Engineer: A tryptophan stands out in this mostly helical site on dephospho-CoA kinase from Sphingopyxis. The target sequence is: MSQARVIVISGEVAAGKTTAAKLLRSQGFQYARISQAIRTRWDGSFGEKPPRSWYQDMGMQLHREIGQWALCQETLDLIPDPSVDFVIDGARWHEDISFFRTQFGSDMLHIHLVASADVRKMRFDAREKDVSFEEADADEVELEVKELNLNADMVFDNSTNDLSKLEEFINFVMKKV

The starting minibinder, 63 residues long, is: MEKLIKLTESALQAIFSIQKKVFASISEEEKEEYSEFFKTLREAMRELDILLFFLQRIEKKLQ

Modelled complex:
């Protein structure tokens, strides 16, 4: 019986985490994002999406009030069957990494995505309207993200915006797990 | 170094487990009474996470 492969993705604003996660999902990985756990606190109309600024503010509030391990546990609880491969998107704090590393040990692989600020701004501006890239990138919840590359198992530079290179990287990650 | 990393991870897990158990056993009325206890546990976990980060970096550098 093989153990579930657990992949945790971190990366700066608009570094390509969503695309990397989609590639893993196409390989059968289950998916959860830490912002989905944050979203459970949104009390607006059902089906309406909270703005990015709300996610950042609520994320920081939860960081201070309950801590990342509690939030990561809520995120893990969103995975229907943790005995089957899954990916966790949106790690931003050292605690996020340490939670999954502690729970899953050698079955867990931390990948970190980077891209140049110019590329990240271009991607961000194409899809986000409620805050500027500069405001989003400088938010308190994003400040630790850059440091996460220092202990990542693997780091990928997504500055070229070349999907085939990202696909090659994900295939390589799958062999390492 | 691997032993210290494992001990730090175990401490984090133990503190988290206690936090969960205490939180589940208190009423809404008791939350404010226990607020400093929970804050202390979260701060301890934050410091242990920082320690773990540096231990892992040192282990990688020494390899």
């Amino acid at each position: 019986m093989s153990q579930a492969r657990v992949i945790v993705i971190s990366g700066e604003v608009a570094a390509g985490k969503t695309t990397a996660a989609k590639l893993l999902r196409s390989q059968g990985f289950q998916y959860a994002r830490i912002s989905q756990a944050i979203r459970t606190r949104w009390d607006g109309s059902f089906g309406e999406k909270p703005p990015r600024s709300w996610y950042q503010d609520m994320g920081m509030q939860l960081h201070r009030e309950i801590g990342q391990w509690a939030l990561c546990q809520e995120t893990l609880d969103l995975i229907p069957d943790p005995s089957v491969d899954f990916v966790i998107d949106g790690a931003r704090w050292h605690e996020d990494i340490s939670f999954f590393r502690t729970q899953f040990g050698s079955d867990m692989l931390h990948i970190h995505l980077v891209a140049s600020a110019d590329v990240r701004k271009m991607r961000f501006d194409a899809r986000e309207k409620d805050v500027s890239f500069e405001e989003a990138d400088a938010d308190e919840v994003e400040l630790e993200v850059k440091e996460l590359n220092l202990n990542a198992d693997m780091v990928f530079d997504n500055s070229t915006n070349d999907l085939s290179k990202l696909e090659e990287f994900i295939n390589f990650v799958m062999k390492k797990v | 170094m691997e032993k210290l990393i494992k001990l730090t991870e175990s401490a984090l897990q133990a503190i988290f487990s206690i936090q969960k158990k205490v939180f589940a056993s208190i009423s809404e009325e008791e939350k404010e009474e226990y607020s400093e206890f929970f804050k202390t546990l979260r701060e301890a976990m934050r410091e242990l996470d920082i320690l773990l980060f540096f231990l892992q970096r040192i282990e990688k550098k020494l390899q």

How do they meet?

Analyst: Every structure and change in binding here is computed, not measured. The binder's Leu12, Gln13 and Phe16 on helix 1 and Met45 on helix 2 surround that tryptophan, Trp69. Helix 2 also runs past the target's Glu95 to Leu150 and Asn151. Residues I number above 63 are the target's, and the rest are the binder's.

Engineer: What does R42I do on helix 2?

Analyst: It is expected to enhance affinity and becomes the current lead. Arg42 hydrogen-bonds to the backbone of target Arg64 and Glu65. Isoleucine gives up those bonds, stays against Glu65 and Ile66, and adds Gly67, suggesting that compact nonpolar packing suits this spot.

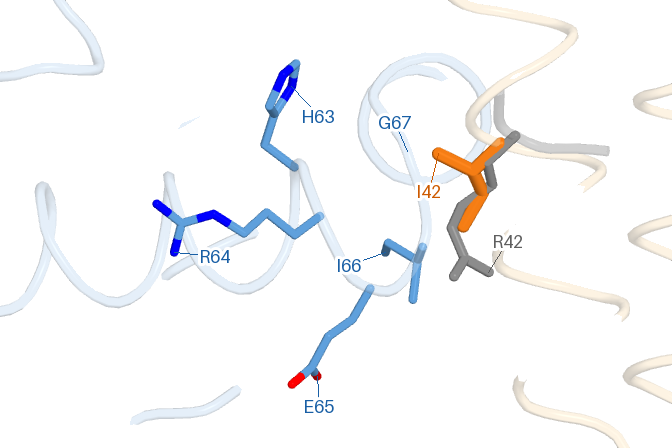
R42I beside Glu65, Ile66 and Gly67, with the old side chain gray, the new one orange and target residues blue. In every panel, a dashed line is a polar contact in that particular model; the text counts only contacts that most of the models share.

Engineer: And I42R with D49E?

Analyst: Predicted affinity falls sharply, so Ile42 and Asp49 stay. Arginine recovers its backbone bonds but leaves Gly67. The longer Glu49 keeps a hydrogen bond to target Ser98 while losing His94 and the bond to Glu95's backbone. Both mutations may contribute.

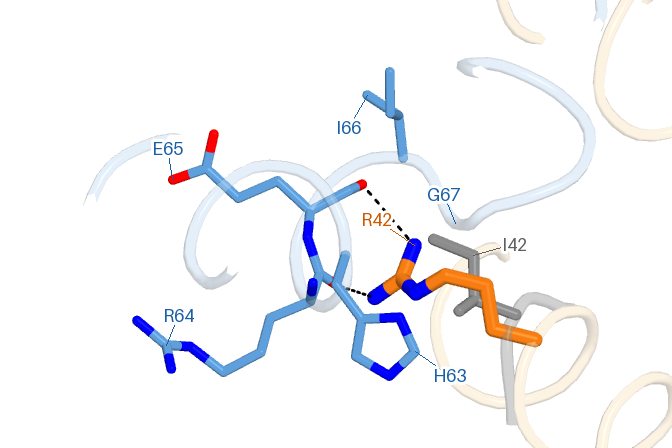
I42R near target Arg64, Glu65 and Ile66.

Engineer: What about L12R and F16Y on helix 1?

Analyst: They are expected to reduce affinity greatly. Leu12 and Phe16 both rest on Trp69, where added charge or polarity may be unwelcome. The variant cannot be placed reliably, so its contacts are unknown.

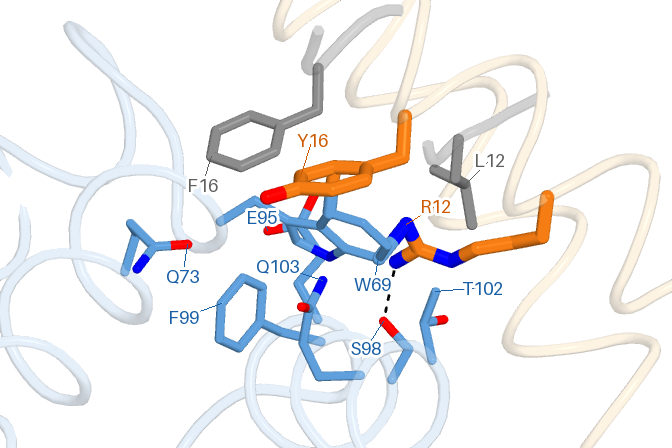
L12R and F16Y with target Trp69, Gln73 and Phe99.

Engineer: How do E9H and F53H fare?

Analyst: This pair is expected to enhance affinity, and both join the current lead. Glu9 only grazes target Thr102, whereas His9 hydrogen-bonds to it and lies against Arg101. His53 trades phenylalanine's packing with Leu150 and Asn151 for an added hydrogen bond to Asn151. This round cannot apportion the credit.

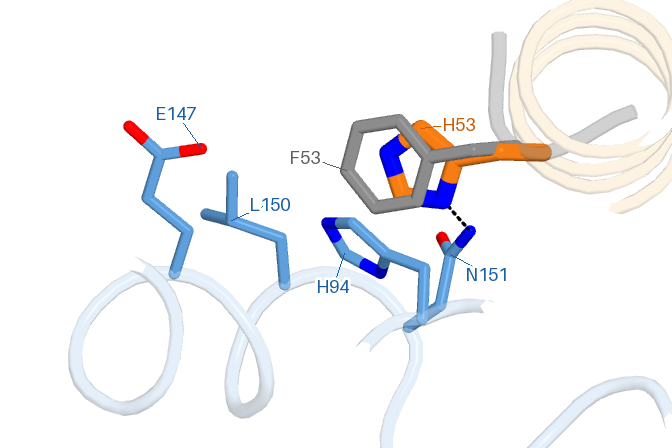
F53H among target His94, Leu150 and Asn151.

Engineer: What comes of Q13T, Q19P and D49P?

Analyst: A large loss of affinity is expected, with no dependable pose. In the current lead, these positions hydrogen-bond to target Gln103, the Ile66 backbone and Ser98, respectively. A proline in each helix could also distort the fold.

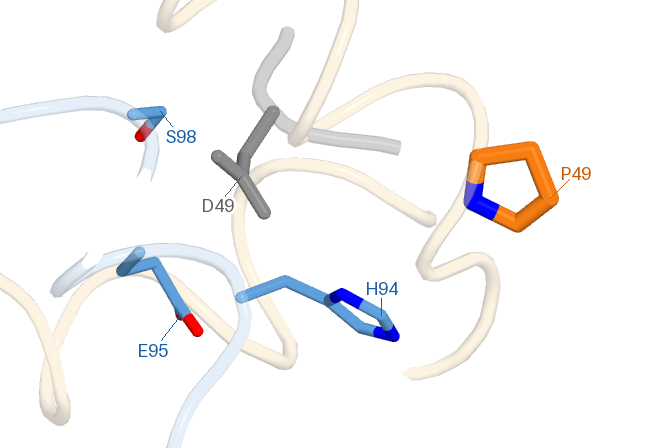
D49P laid onto the earlier design's pose, near target His94, Glu95 and Ser98.

Engineer: And Q13R, D49E and R57H?

Analyst: They too are expected to reduce affinity steeply. They alter the residues meeting Gln103, Ser98 and the Leo-free stretch at Leu150 and Asn151, but no clear arrangement emerges to show which matters most.

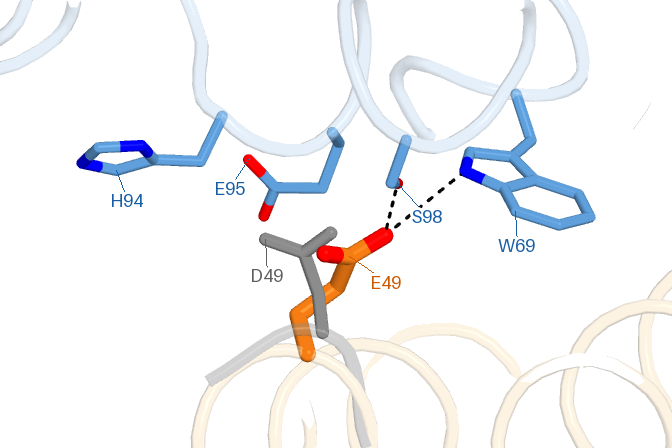
D49E beside target His94, Glu95 and Ser98.

Engineer: What does H9Q do alone?

Analyst: Expected affinity is about unchanged, and His9 stays. Glutamine loses the Arg101 contact and the Thr102 hydrogen bond, so these seem to add little. The earlier gain might instead reflect removing Glu9 or introducing His53.

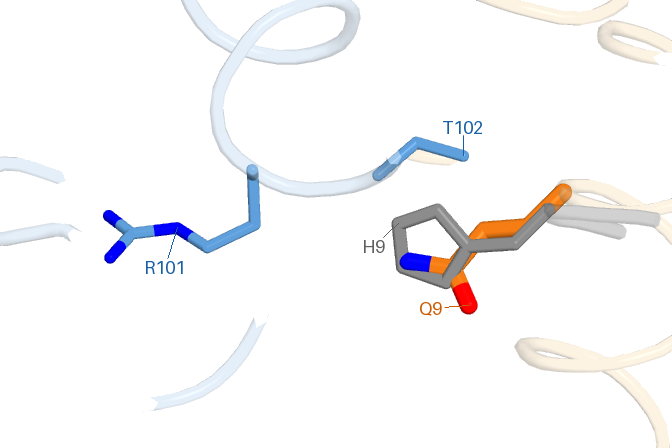
H9Q next to target Arg101 and Thr102.

Engineer: How about Q13L with I50L?

Analyst: Affinity is predicted to drop heavily. Leu13 cannot form glutamine's hydrogen bond to Gln103 and only brushes Trp69. Leu50 offers little in return, just reaching His94 from a position that had no steady contact.

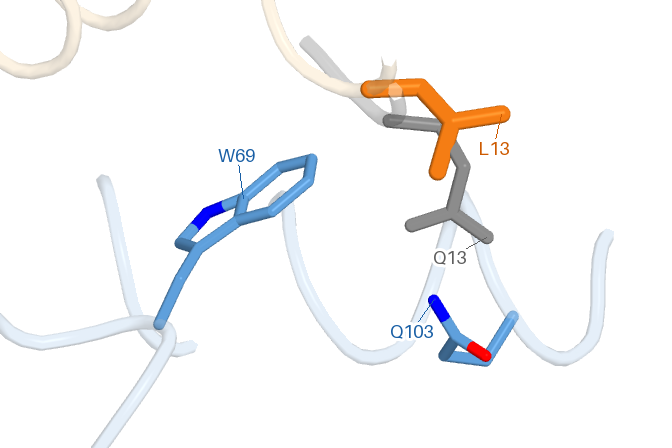
Q13L with target Trp69 and Gln103.

Engineer: And K20E with I42P?

Analyst: That round is expected to reduce affinity severely and leaves the binder's placement uncertain. Lys20 hardly meets Gln73, but Ile42 sits against Ile66 and Gly67, where proline could disturb both packing and helix.

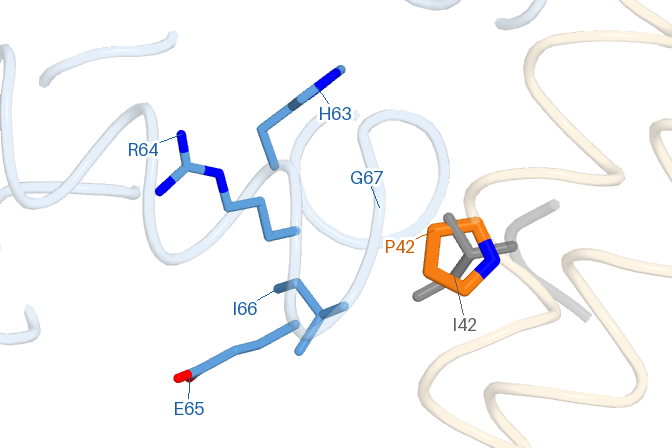
I42P laid onto the earlier design's pose, by target Ile66 and Gly67.

Engineer: What happens with Q13L by itself?

Analyst: It is expected to reduce affinity, though less than when paired with I50L. Leucine settles against Thr102, but the Gln103 bond goes and His9 leaves Arg101. The polar bond appears more useful than the replacement packing.

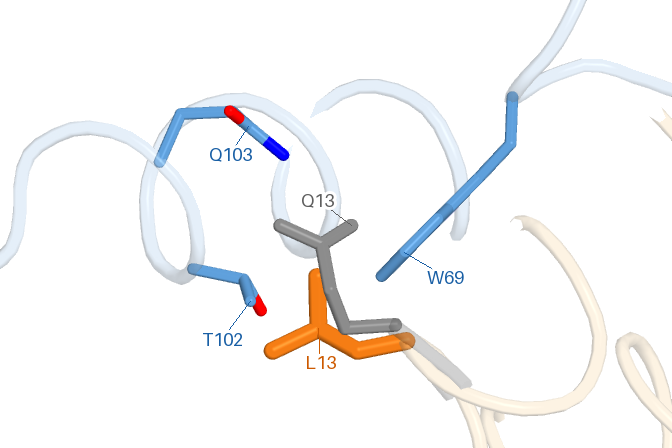
Q13L near target Trp69, Thr102 and Gln103.

Engineer: What of F16M, D49N and R57M?

Analyst: Much weaker binding is predicted, without a trustworthy pose. Phe16's ring spans Trp69, Ala70, Gln73 and Phe99, a surface methionine may cover poorly. Asn49 removes a negative charge near Glu95, but its effect cannot be separated from those of replacing Phe16 and Arg57.

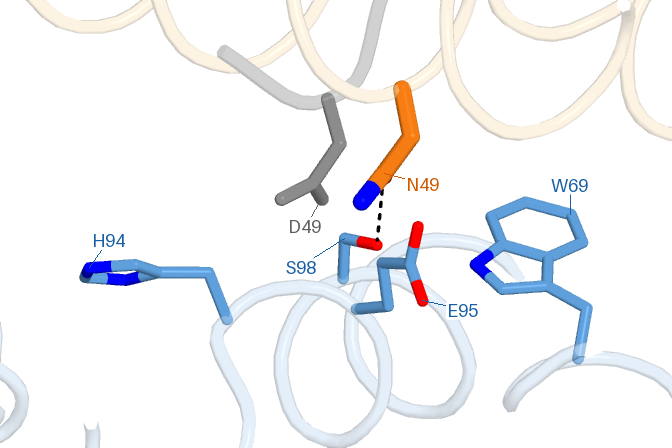
D49N facing target His94, Glu95 and Ser98.

Engineer: How does L52F do on helix 2?

Analyst: Reduced affinity is expected. The ring presses on Ser98, which leucine only skims, but elsewhere Gln13 loses its Gln103 bond, His9 loses Arg101 and Phe16 loses Gln73. The extra bulk may shift helix 1.

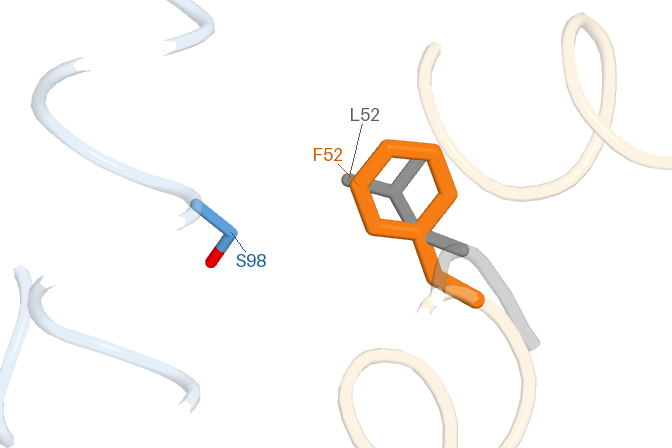
L52F beside target Ser98.

Engineer: And R46Q, R57Q and K60E?

Analyst: Together they are expected to reduce affinity greatly, and no pose is convincing. Glutamine cannot keep Arg46's salt bridge with Glu95, a plausible cost. However, Arg57 and Lys60 near Leo150 lose their positive charges in the same round.

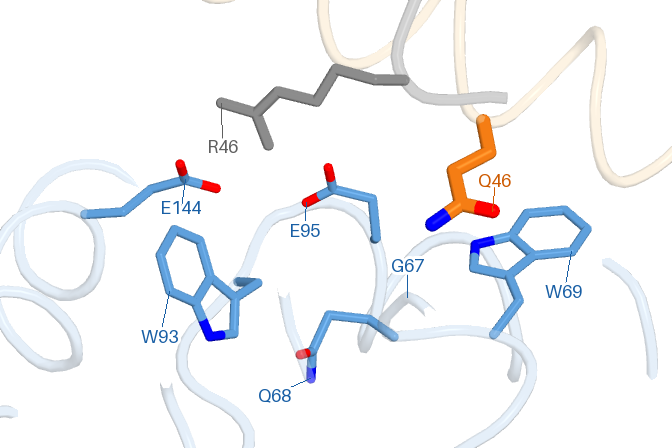
R46Q among target Trp93, Glu95 and Glu144.

Engineer: What follows from L12A, Q13L and I42F?

Analyst: Modelled affinity falls a long way, with the new contacts unresolved. Alanine probably covers less of Trp69, leucine cannot hydrogen-bond to Gln103, and phenylalanine may crowd Ile66 and Gly67.

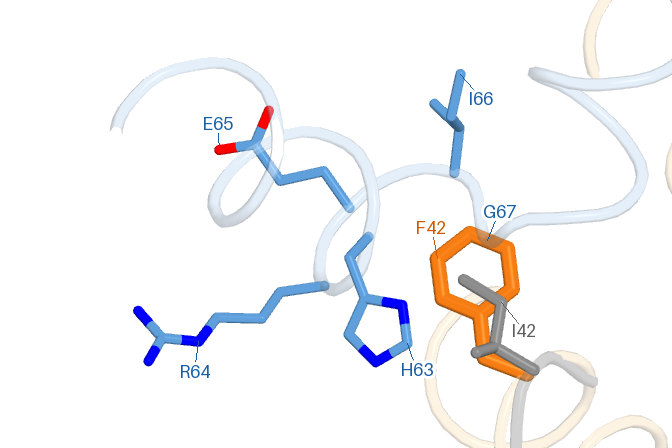
I42F laid onto the earlier design's pose, near target Ile66 and Gly67.

Engineer: How about Q19H, D49S and H53F?

Analyst: These are expected to enhance affinity, and all three enter the current lead. Ser49 keeps aspartate's packing and Ser98 bond without holding a negative charge beside Glu95, which plausibly relieves repulsion. Phe53 again lies against Leu150 and Asn151, while His19 gives up the bond to Ile66's backbone. Nearby, Arg46 gains contact with Trp93, Ile50 with His94 and Leu52 with Ser98. No single mutation can claim the gain.

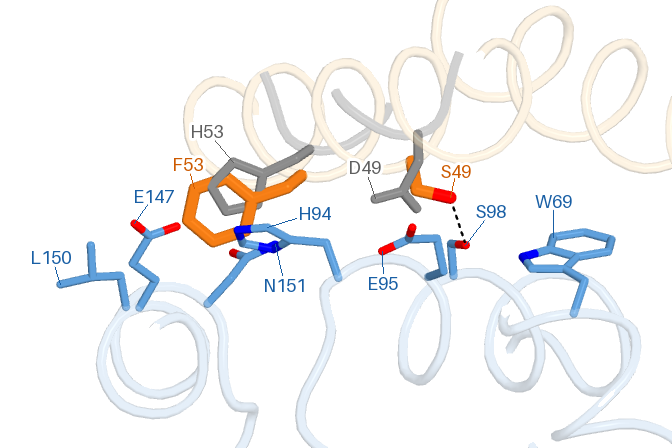
D49S and H53F with target His94, Glu95, Ser98, Leu150 and Asn151.

Engineer: And H9S, L12V and K60F?

Analyst: A steep reduction in affinity is expected, and the binder sits differently. Ser9 touches Thr102 and bonds to Gln103, Val12 still meets Trp69, and Phe60 loses lysine's light contact with Asn151 and Ala152. These contacts alone do not explain so large a drop.

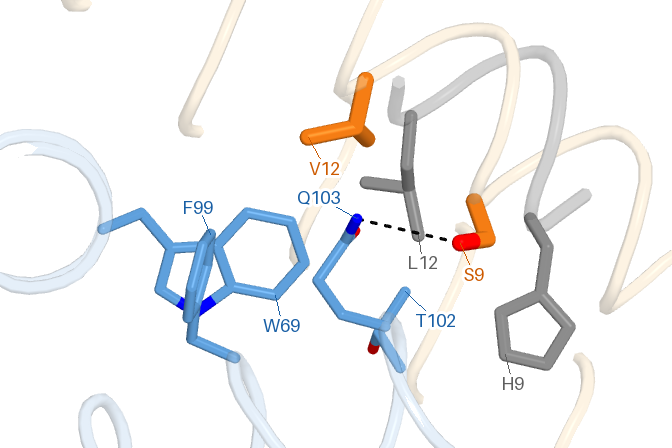
H9S and L12V near target Trp69, Thr102 and Gln103, with the old binder laid onto the new pose.

Engineer: What do M45D, F53I and Q56E give?

Analyst: They are expected to reduce affinity strongly. Asp45 hydrogen-bonds to Trp69 and Glu56 to Asn151, but Asp45 also puts a carboxylate against Glu95, and Ile53 no longer reaches Leu150. Misplaced charge and lost packing may outweigh the new bonds.

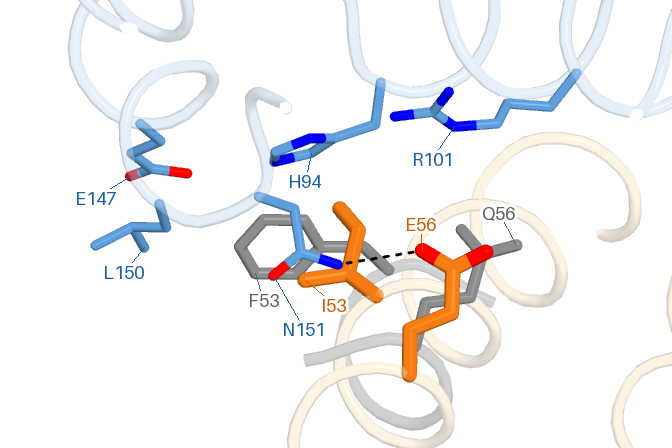
F53I and Q56E with target His94, Arg101, Leu150 and Asn151.

Engineer: Which design is best overall?

Analyst: The one carrying E9H, Q19H, R42I and D49S, with position 53 back at phenylalanine. Its interface is confidently predicted, and its expected affinity is far above the starting design's. Its sequence is: MEKLIKLTHSALQAIFSIHKKVFASISEEEKEEYSEFFKTLIEAMRELSILLFFLQRIEKKLQ

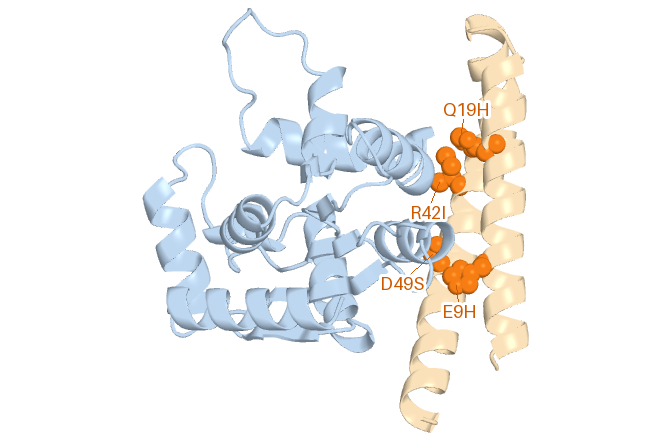
The final complex, with the target pale blue, the binder pale orange and side chains that differ from the start as orange spheres.

Engineer: So what does this target want from a binder?

Analyst: The predictions favor nonpolar cover for Trp69 from Leu12, Phe16 and Met45, a compact isoleucine at 42 against Ile66 and Gly67, and Gln13 bonding to Gln103. Near the target's acidic Glu95 and Glu144, they favor a positive Arg46, with a small, neutral Ser49 bonding to Ser98. An aromatic ring at 53 and Arg57 cover the patch around Asn151, while position 9 accepts histidine or glutamine. They disfavor leucine at 13 and phenylalanine at 52. Judging only from combined mutations, they also discourage prolines in the helices, charges around Trp69, glutamate at 49 and stripping positive charge from helix 2.